# Side-chain swaps in a minibinder for a cyclin-dependent kinase regulatory subunit

Target, a eukaryotic cyclin-dependent kinase regulatory subunit: MTHELAARIEYSEKYVDDTHEYRHVLLPKEMQRSLPDRLLAETEWRQLGVQQSRGWVHYAIHKPEPHILLFRRPLGTDPTTGRVNSSMEREAKEKYAQEMGQVRQ

Starting binder, 66 residues: NIIEELKKLDKELLFLWVQVQIFKLKHVEPLNDEYKKDGERFVEEVSADIDNVKAIVKKMIEKLSQ

A model of the two together, with the target as the first chain:
């Protein structure tokens, strides 16, 4: 991995549902040849130069565009540790339900 | 410009593809065996159609970028 390629990595805004938050990360297309045809472990995608908080899981591959990494983590994940407990999850789900009530109103 | 607008459209199609995968995870995977097969076929068909549209958009971006 080179510093020029890492500087060209693009990070999407987060999006959420009632259980997870999601994001996708666009690697430079040139890195596509370096990607295995499988989900990447955290150490593997960090070695590519992806810089994001903890707890993100590479959960799906869009085969026509494998250089776009698809990430998710449970609602209430602590970004410092990557862990979630029942209390943090409950609080995060309550916030999501509250926000969806406001959108409907 | 038109190329930037087409790139925006491609990003929206990616987001739609992602929403179909999330729908599969939340609503198709829990179905019992009979209905699960119908849900999986539905997801496969919609996903393939989205990819076909994305391919058309990408070809136009490529053509206009020459």
């Amino acid at each position: 991995m080179t510093h020029e390629l890492a500087a060209r990595i693009e990070y999407s805004e987060k999006y959420v549902d009632d259980t997870h938050e999601y994001r996708h990360v666009l690697l430079p297309k040139e890195m596509q040849r370096s990607l295995p045809d499988r989900l990447l472990a955290e150490t593997e995608w960090r070695q590519l130069g992806v810089q994001q908080s903890r707890g993100w899981v590479h959960y799906a591959i869009h085969k026509p565009e494998p250089h776009i990494l698809l990430f998710r983590r449970p609602l209430g994940t602590d970004p410092t540790t990557g862990r979630v407990n029942s209390s943090m999850e409950r609080e995060a789900k309550e916030k999501y339900a509250q926000e969806m009530g406001q959108v409907r109103q | 410009n038109i190329i930037e607008e087409l790139k925006k459209l491609d990003k929206e199609l990616l987001f739609l593809w992602v929403q179909v995968q999330i729908f599969k995870l939340k609503h198709v995977e829990p179905l019992n065996d009979e209905y699960k097969k119908d849900g999986e076929r539905f997801v496969e068909e919609v996903s393939a159609d989205i990819d076909n549209v994305k391919a058309i958009v990408k070809k136009m971006i490529e053509k206009l970028s020459q």

The target site combines strand residues Y22, H24, Y59, I68, L70 and R72 with loop residues Y15, D17, D18, T19, I61, H62, P64 and E65. The binder meets it with helix 1 (positions 10 to 26 at the interface) and helix 2 (positions 51, 54 and 58). Every structure and outcome here is computed, and none is measured.

Each mutant is built from and compared with the baseline, the best design so far. Swaps always name binder residues.

## V18W and K58H

Problem: Rate V18W with K58H as a modification to binding.

Solution: Harmful, most likely. In the baseline, binder V18 rests against target Y15 and binder K58 forms a salt bridge with target E65. The mutant cannot be placed reliably. Tryptophan may be too bulky, and mostly uncharged histidine is a poor partner for glutamate.

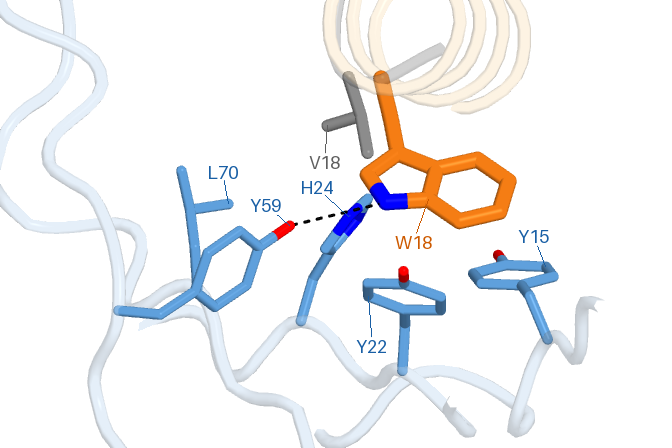
V18W near target Y15 and Y59, with the old side chain gray, the new one orange and target residues blue. Throughout, dashed lines are the polar contacts of just the one model drawn; the text goes by what most predictions agree on, which may be fewer bonds.

## L14Y and D51E

Problem: State whether L14Y with D51E is favourable or unfavourable for binding.

Solution: Strongly unfavourable, by prediction. Binder L14 normally touches target I68, and binder D51 hydrogen-bonds to target H62. The mutant's position is uncertain. A hydroxyl beside nonpolar I68 or a longer acid that overshoots H62 could be responsible.

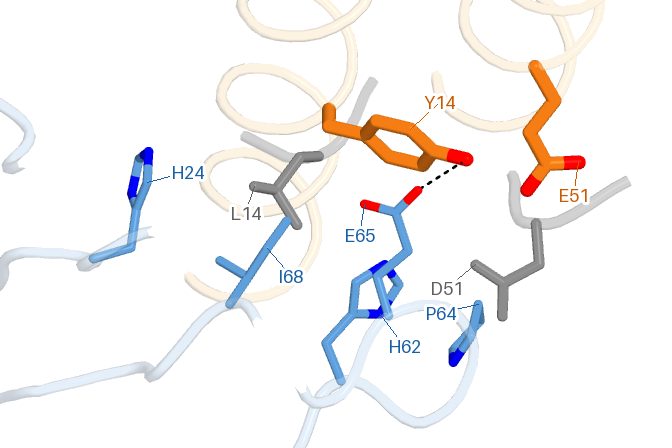
L14Y and D51E with target H24, H62, E65 and I68.

## I22N and K58E

Problem: Is binding preserved with I22N and K58E?

Solution: No, it is predicted to fall. Binder N22 still meets target Y22, but offers the ring a polar group. Binder E58 replaces the salt bridge to target E65 with a probably repulsive pairing of acids. Binder V18, K26 and D51 also lose packing.

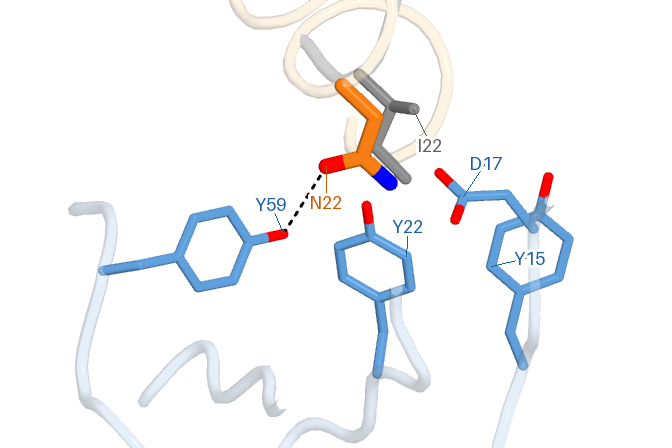
I22N beside target Y15, D17 and Y22.

## K26A and K54W

Problem: Rate K26A with K54W for binding.

Solution: Very harmful, most likely. Binder K26 pairs with target D17 and D18 and hydrogen-bonds to T19. Binder K54 lies against target H62 and pairs with E65. Removing both positive charges plausibly explains why no dependable complex emerges.

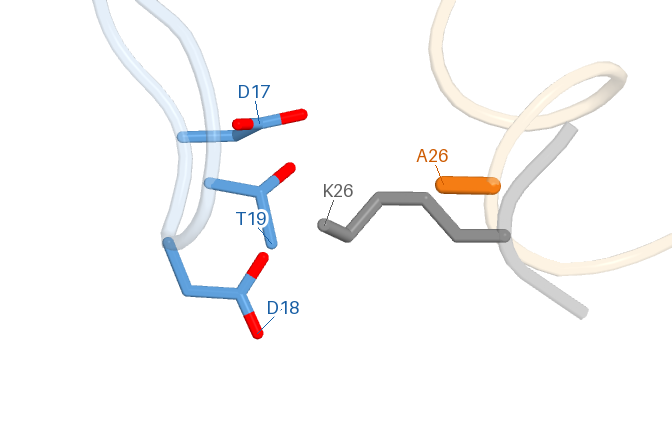
K26A facing target D17, D18 and T19.

## I22Y and D51L

Problem: Are I22Y and D51L favourable or unfavourable?

Solution: Predicted binding is much weaker, and the arrangement is unresolved. Leucine cannot make binder D51's hydrogen bond to target H62, while tyrosine may crowd the spot where binder I22 meets target Y22.

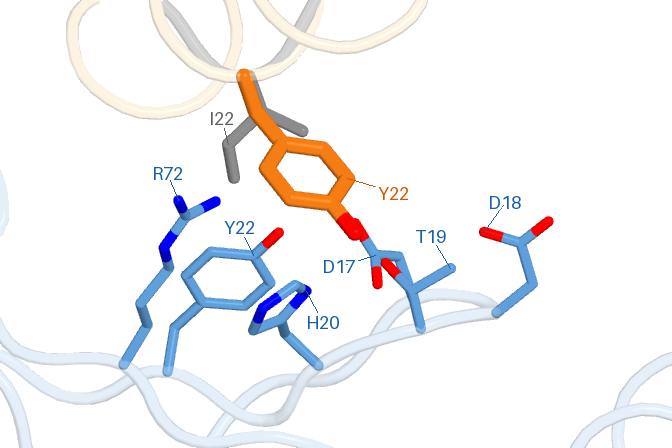
I22Y, overlaid on the baseline pose, near target D17, Y22 and R72.

## L14I and F15M

Problem: Does binding survive L14I with F15M?

Solution: Yes, it is predicted to be essentially preserved. Binder I14 keeps target I68 and adds H24, while binder M15 takes over phenylalanine's contact with target Y15. At target H62, binder W17 gains a hydrogen bond as binder D51 and K54 lose packing. These changes may offset one another, and the baseline stays.

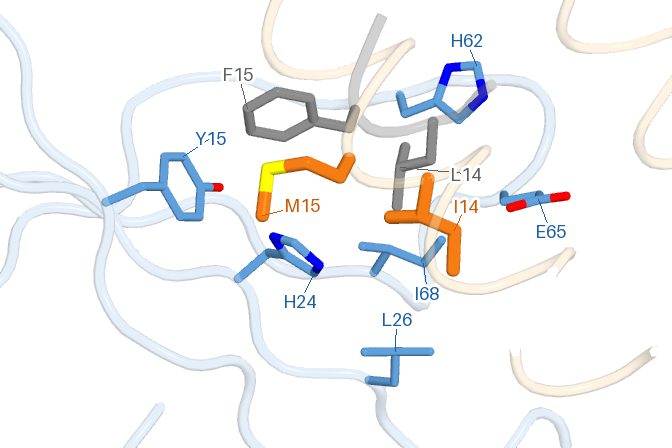
L14I and F15M with target Y15, H24 and I68.

## L25T and K54S

Problem: Rate L25T with K54S for binding.

Solution: Probably harmful. Binder L25 leans on target Y59, whereas the shorter T25 only grazes target R72. Binder S54 gives up lysine's contacts with target H62 and E65. A new hydrogen bond from binder W17 to target H62 apparently cannot compensate.

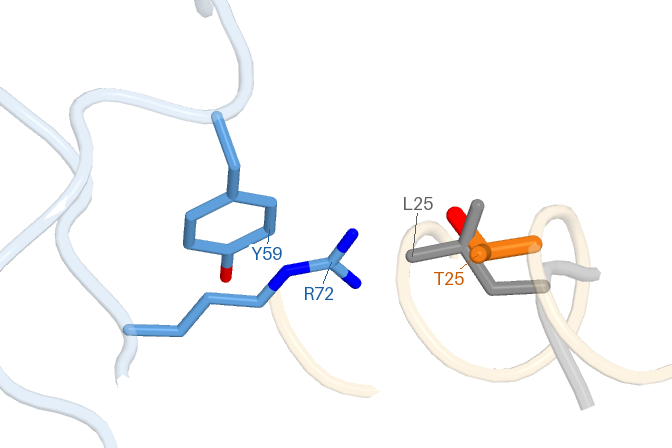
L25T beside target Y59 and R72.

## F15I and K54S

Problem: State whether F15I with K54S favours binding.

Solution: The prediction is unfavourable, with no trustworthy placement. Serine again removes the charge that pairs with target E65, and branched isoleucine may fit target Y15 less well than phenylalanine. K54S appears in both this mutant and the last, but never alone.

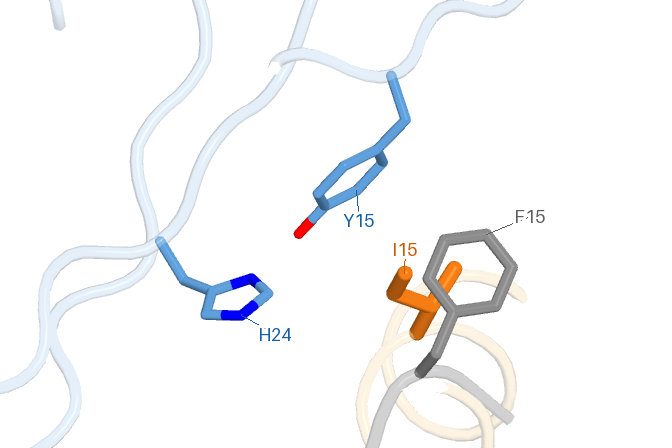
F15I near target Y15 and H24.

## L14S and K58S

Problem: Is binding preserved with L14S and K58S?

Solution: No, a reduction is expected, and the docking is uncertain. Small, polar serines probably replace neither binder L14's hydrophobic contact with target I68 nor binder K58's salt bridge to target E65.

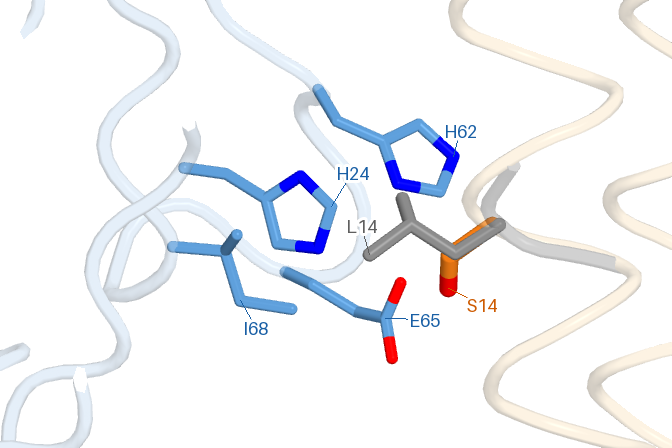
L14S, overlaid on the baseline pose, near target H24 and I68.

## F15Y and I22V

Problem: Rate F15Y with I22V for binding.

Solution: Harmful, most likely. Binder Y15 still touches target Y15, and binder V22 still touches target Y22. However, binder L25 loses target Y59, and binder K26 stops packing against target D17. These modest swaps may shift that end of helix 1.

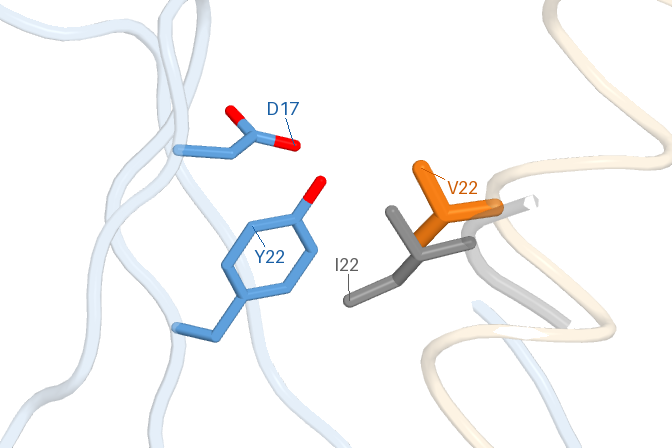
I22V beside target D17 and Y22.

## W17F and I22L

Problem: Are W17F and I22L favourable or unfavourable?

Solution: Strongly unfavourable in the model, which cannot settle on a complex. Binder W17 spans target H62 and L70, which a smaller ring may not manage. Leucine presents a different shape to target Y22 than isoleucine does. Keeping the chemical class is apparently not enough.

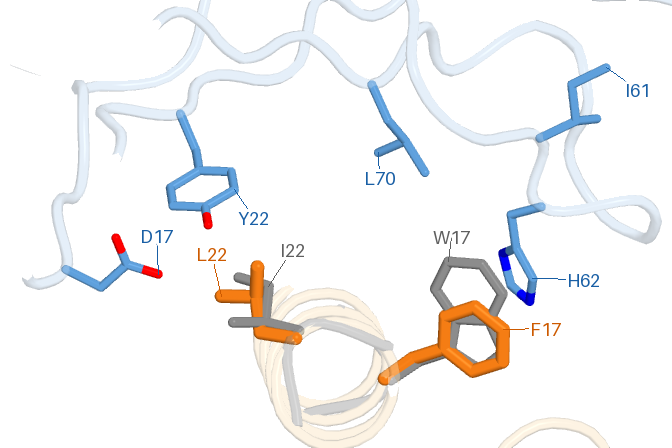
W17F and I22L, overlaid on the baseline pose, with target Y22, H62 and L70.

## K26Y and K58R

Problem: Does binding survive K26Y with K58R?

Solution: No, it is predicted to drop sharply, leaving the binder's position unclear. Arginine keeps a positive charge for target E65, but tyrosine cannot form salt bridges with target D17 and D18. K26Y is therefore the likelier cause, though it is not isolated.

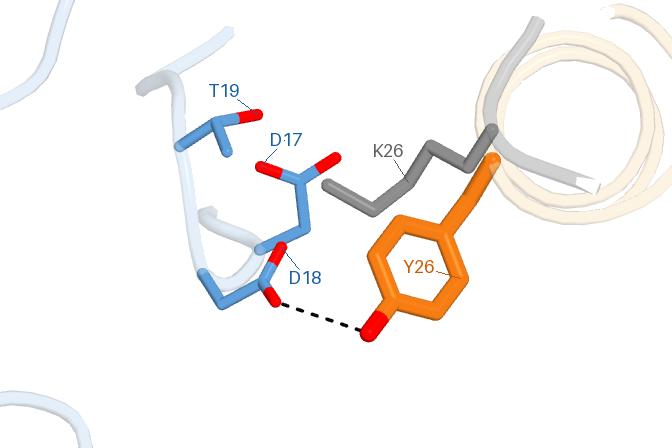
K26Y facing target D17, D18 and T19.

## V18D and L25K

Problem: Rate V18D with L25K for binding.

Solution: Probably harmful, with no reliable structure. Binder V18 and L25 offer nonpolar surfaces to target Y15 and Y59, respectively. Charged replacements are likely to be costly to pull out of water.

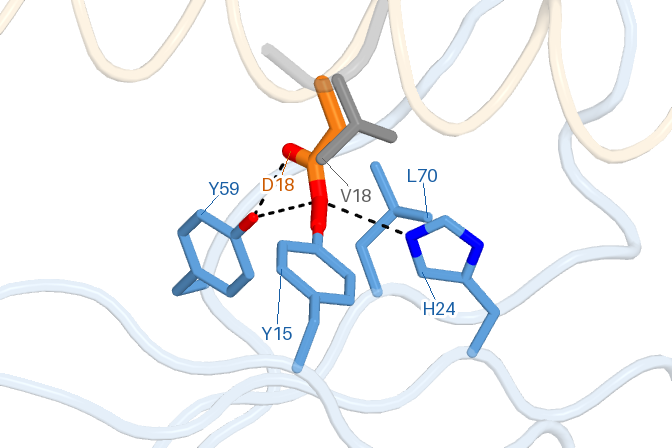
V18D near target Y15, Y59 and L70.

## F15N and K26M

Problem: State whether F15N with K26M favours binding.

Solution: It is predicted to be very unfavourable, and no convincing complex forms. Asparagine offers target Y15 little hydrophobic surface. Methionine resembles lysine in length but has no charge for target D17 and D18. Either loss could matter.

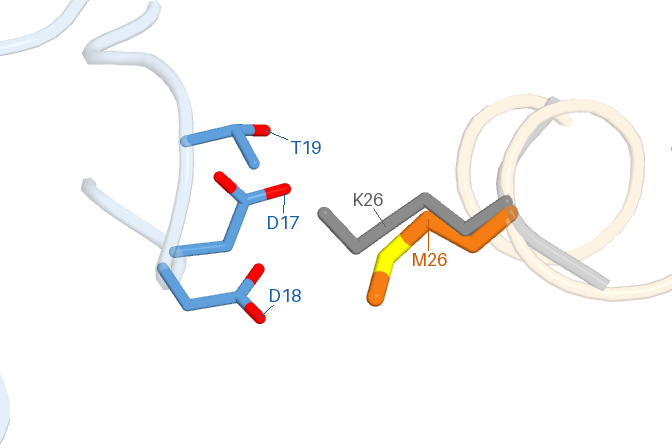
K26M, overlaid on the baseline pose, facing target D17, D18 and T19.

## V18F and K26R

Problem: Is binding preserved with V18F and K26R?

Solution: No, computed binding weakens and the placement is doubtful. Phenylalanine may overfill valine's space by target Y15, as tryptophan may have. Arginine keeps the charge facing target D17 and D18, but its broader tip may fit differently.

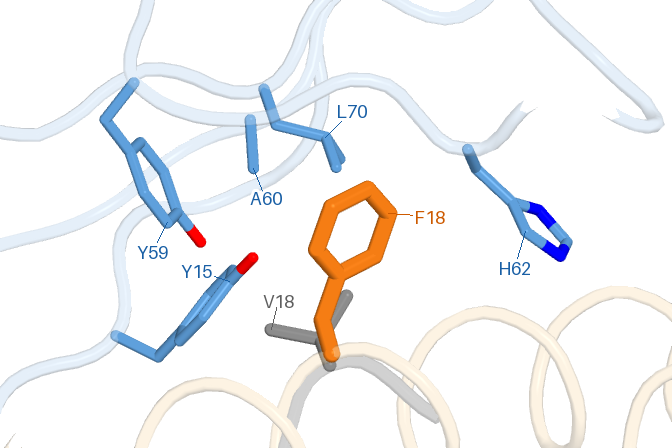
V18F, overlaid on the baseline pose, near target Y15, Y59 and L70.

## F15M and N32S

Problem: Rate F15M with N32S for binding.

Solution: Beneficial, most likely, and this mutant becomes the baseline with both swaps carried forward. Binder M15 keeps the contact with target Y15. Binder position 32, in a loop, has no lasting target contact before or after, and binder K26 loses its hydrogen bond to target T19. The contacts do not explain the gain, and since F15M with L14I looks neutral, methionine alone cannot be credited.

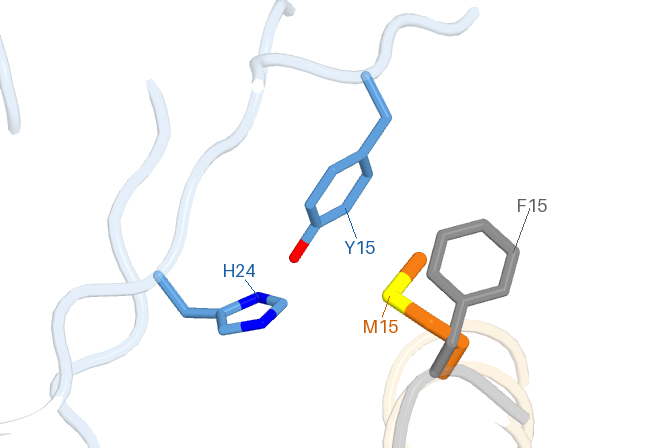
F15M beside target Y15 and H24.

## W17T and K54Y

Problem: Are W17T and K54Y favourable or unfavourable?

Solution: Unfavourable, by prediction. Binder T17 keeps target H62 but loses L70. Binder Y54 touches and hydrogen-bonds to target E65, replacing a salt bridge and leaving H62. Binder D51 also loses target H62. These losses seem to outweigh the end of a like-charge pairing between binder D10 and target E65.

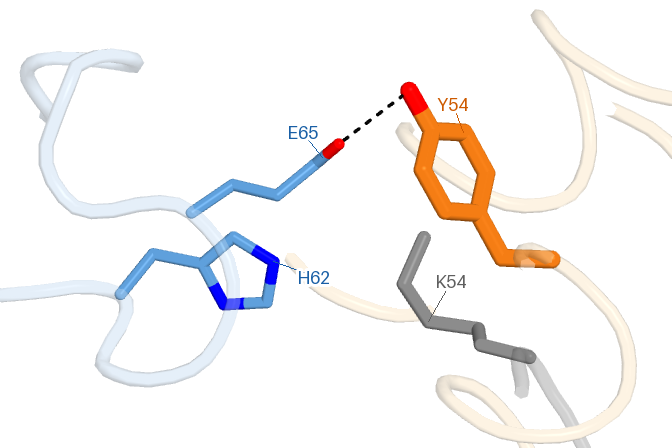
K54Y beside target H62 and E65.

## I22W and K26L

Problem: Does binding survive I22W with K26L?

Solution: No, a large loss is predicted, with no dependable pose. Leucine removes binder K26's salt bridges to target D17 and D18, and tryptophan may be too large for isoleucine's place against target Y22.

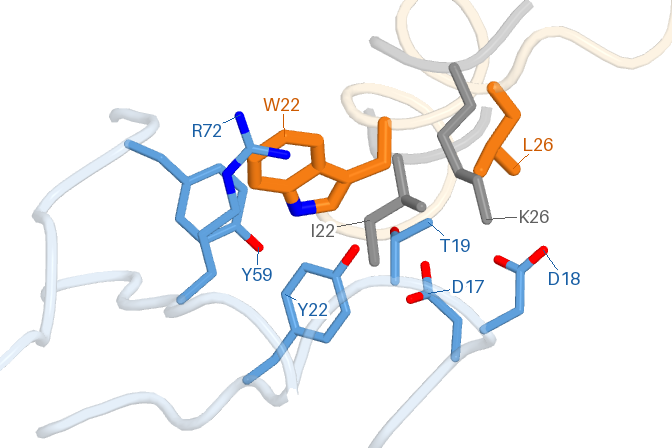
I22W and K26L, overlaid on the baseline pose, with target D17, D18 and Y22.

## L14F and K59A

Problem: Rate L14F with K59A for binding.

Solution: Very beneficial, most likely, and both swaps enter the baseline. Binder F14 meets target H24 and I68, as L14 does in the preceding baseline, and its ring may cover them more fully. Binder position 59 has no lasting target contact either way, though alanine may stabilise helix 2. Binder K58 stops packing against target E65 but keeps the salt bridge. Neither swap is tested alone.

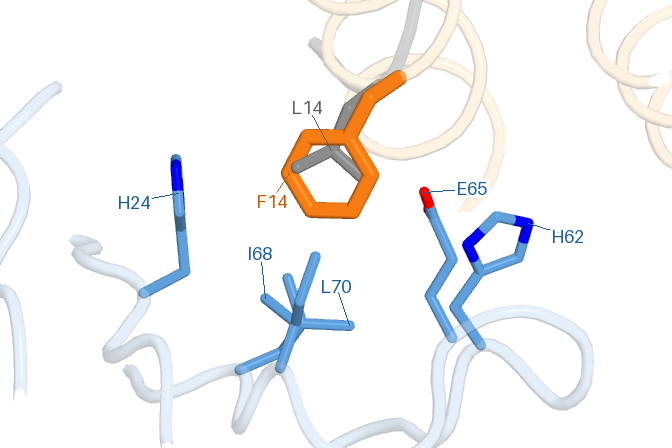
L14F among target H24, H62, I68 and L70.

## What this target wants from a binder

The best design carries L14F, F15M, N32S and K59A. Its modelled interface is confident, and its predicted binding is far better than at the start.

Final binder: NIIEELKKLDKELFMLWVQVQIFKLKHVEPLSDEYKKDGERFVEEVSADIDNVKAIVKAMIEKLSQ

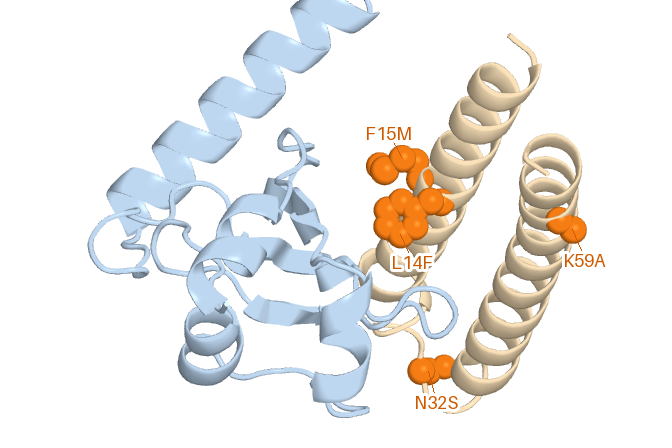
The final complex, with the target pale blue, the binder pale orange and side chains that differ from the start as orange spheres.

The predictions favour a hydrophobic face on binder helix 1. F14 covers target H24 and I68, M15 and compact V18 meet target Y15, and large W17 spans target I61, H62 and L70. Binder I22 fits against target Y22, and binder L25 against target Y59 and R72.

Around this face, they favour complementary polar groups: binder K26 for target D17, D18 and T19, binder K54 and K58 for target E65, and binder D51 for target H62. Every mutant that removes the charge at binder position 26 shows a large predicted loss.

They argue against replacing those lysines or D51, shrinking W17, putting rings at binder positions 18 or 22, and adding small polar or charged residues to the hydrophobic face. Because all swaps come in pairs, each preference for a single position remains an inference.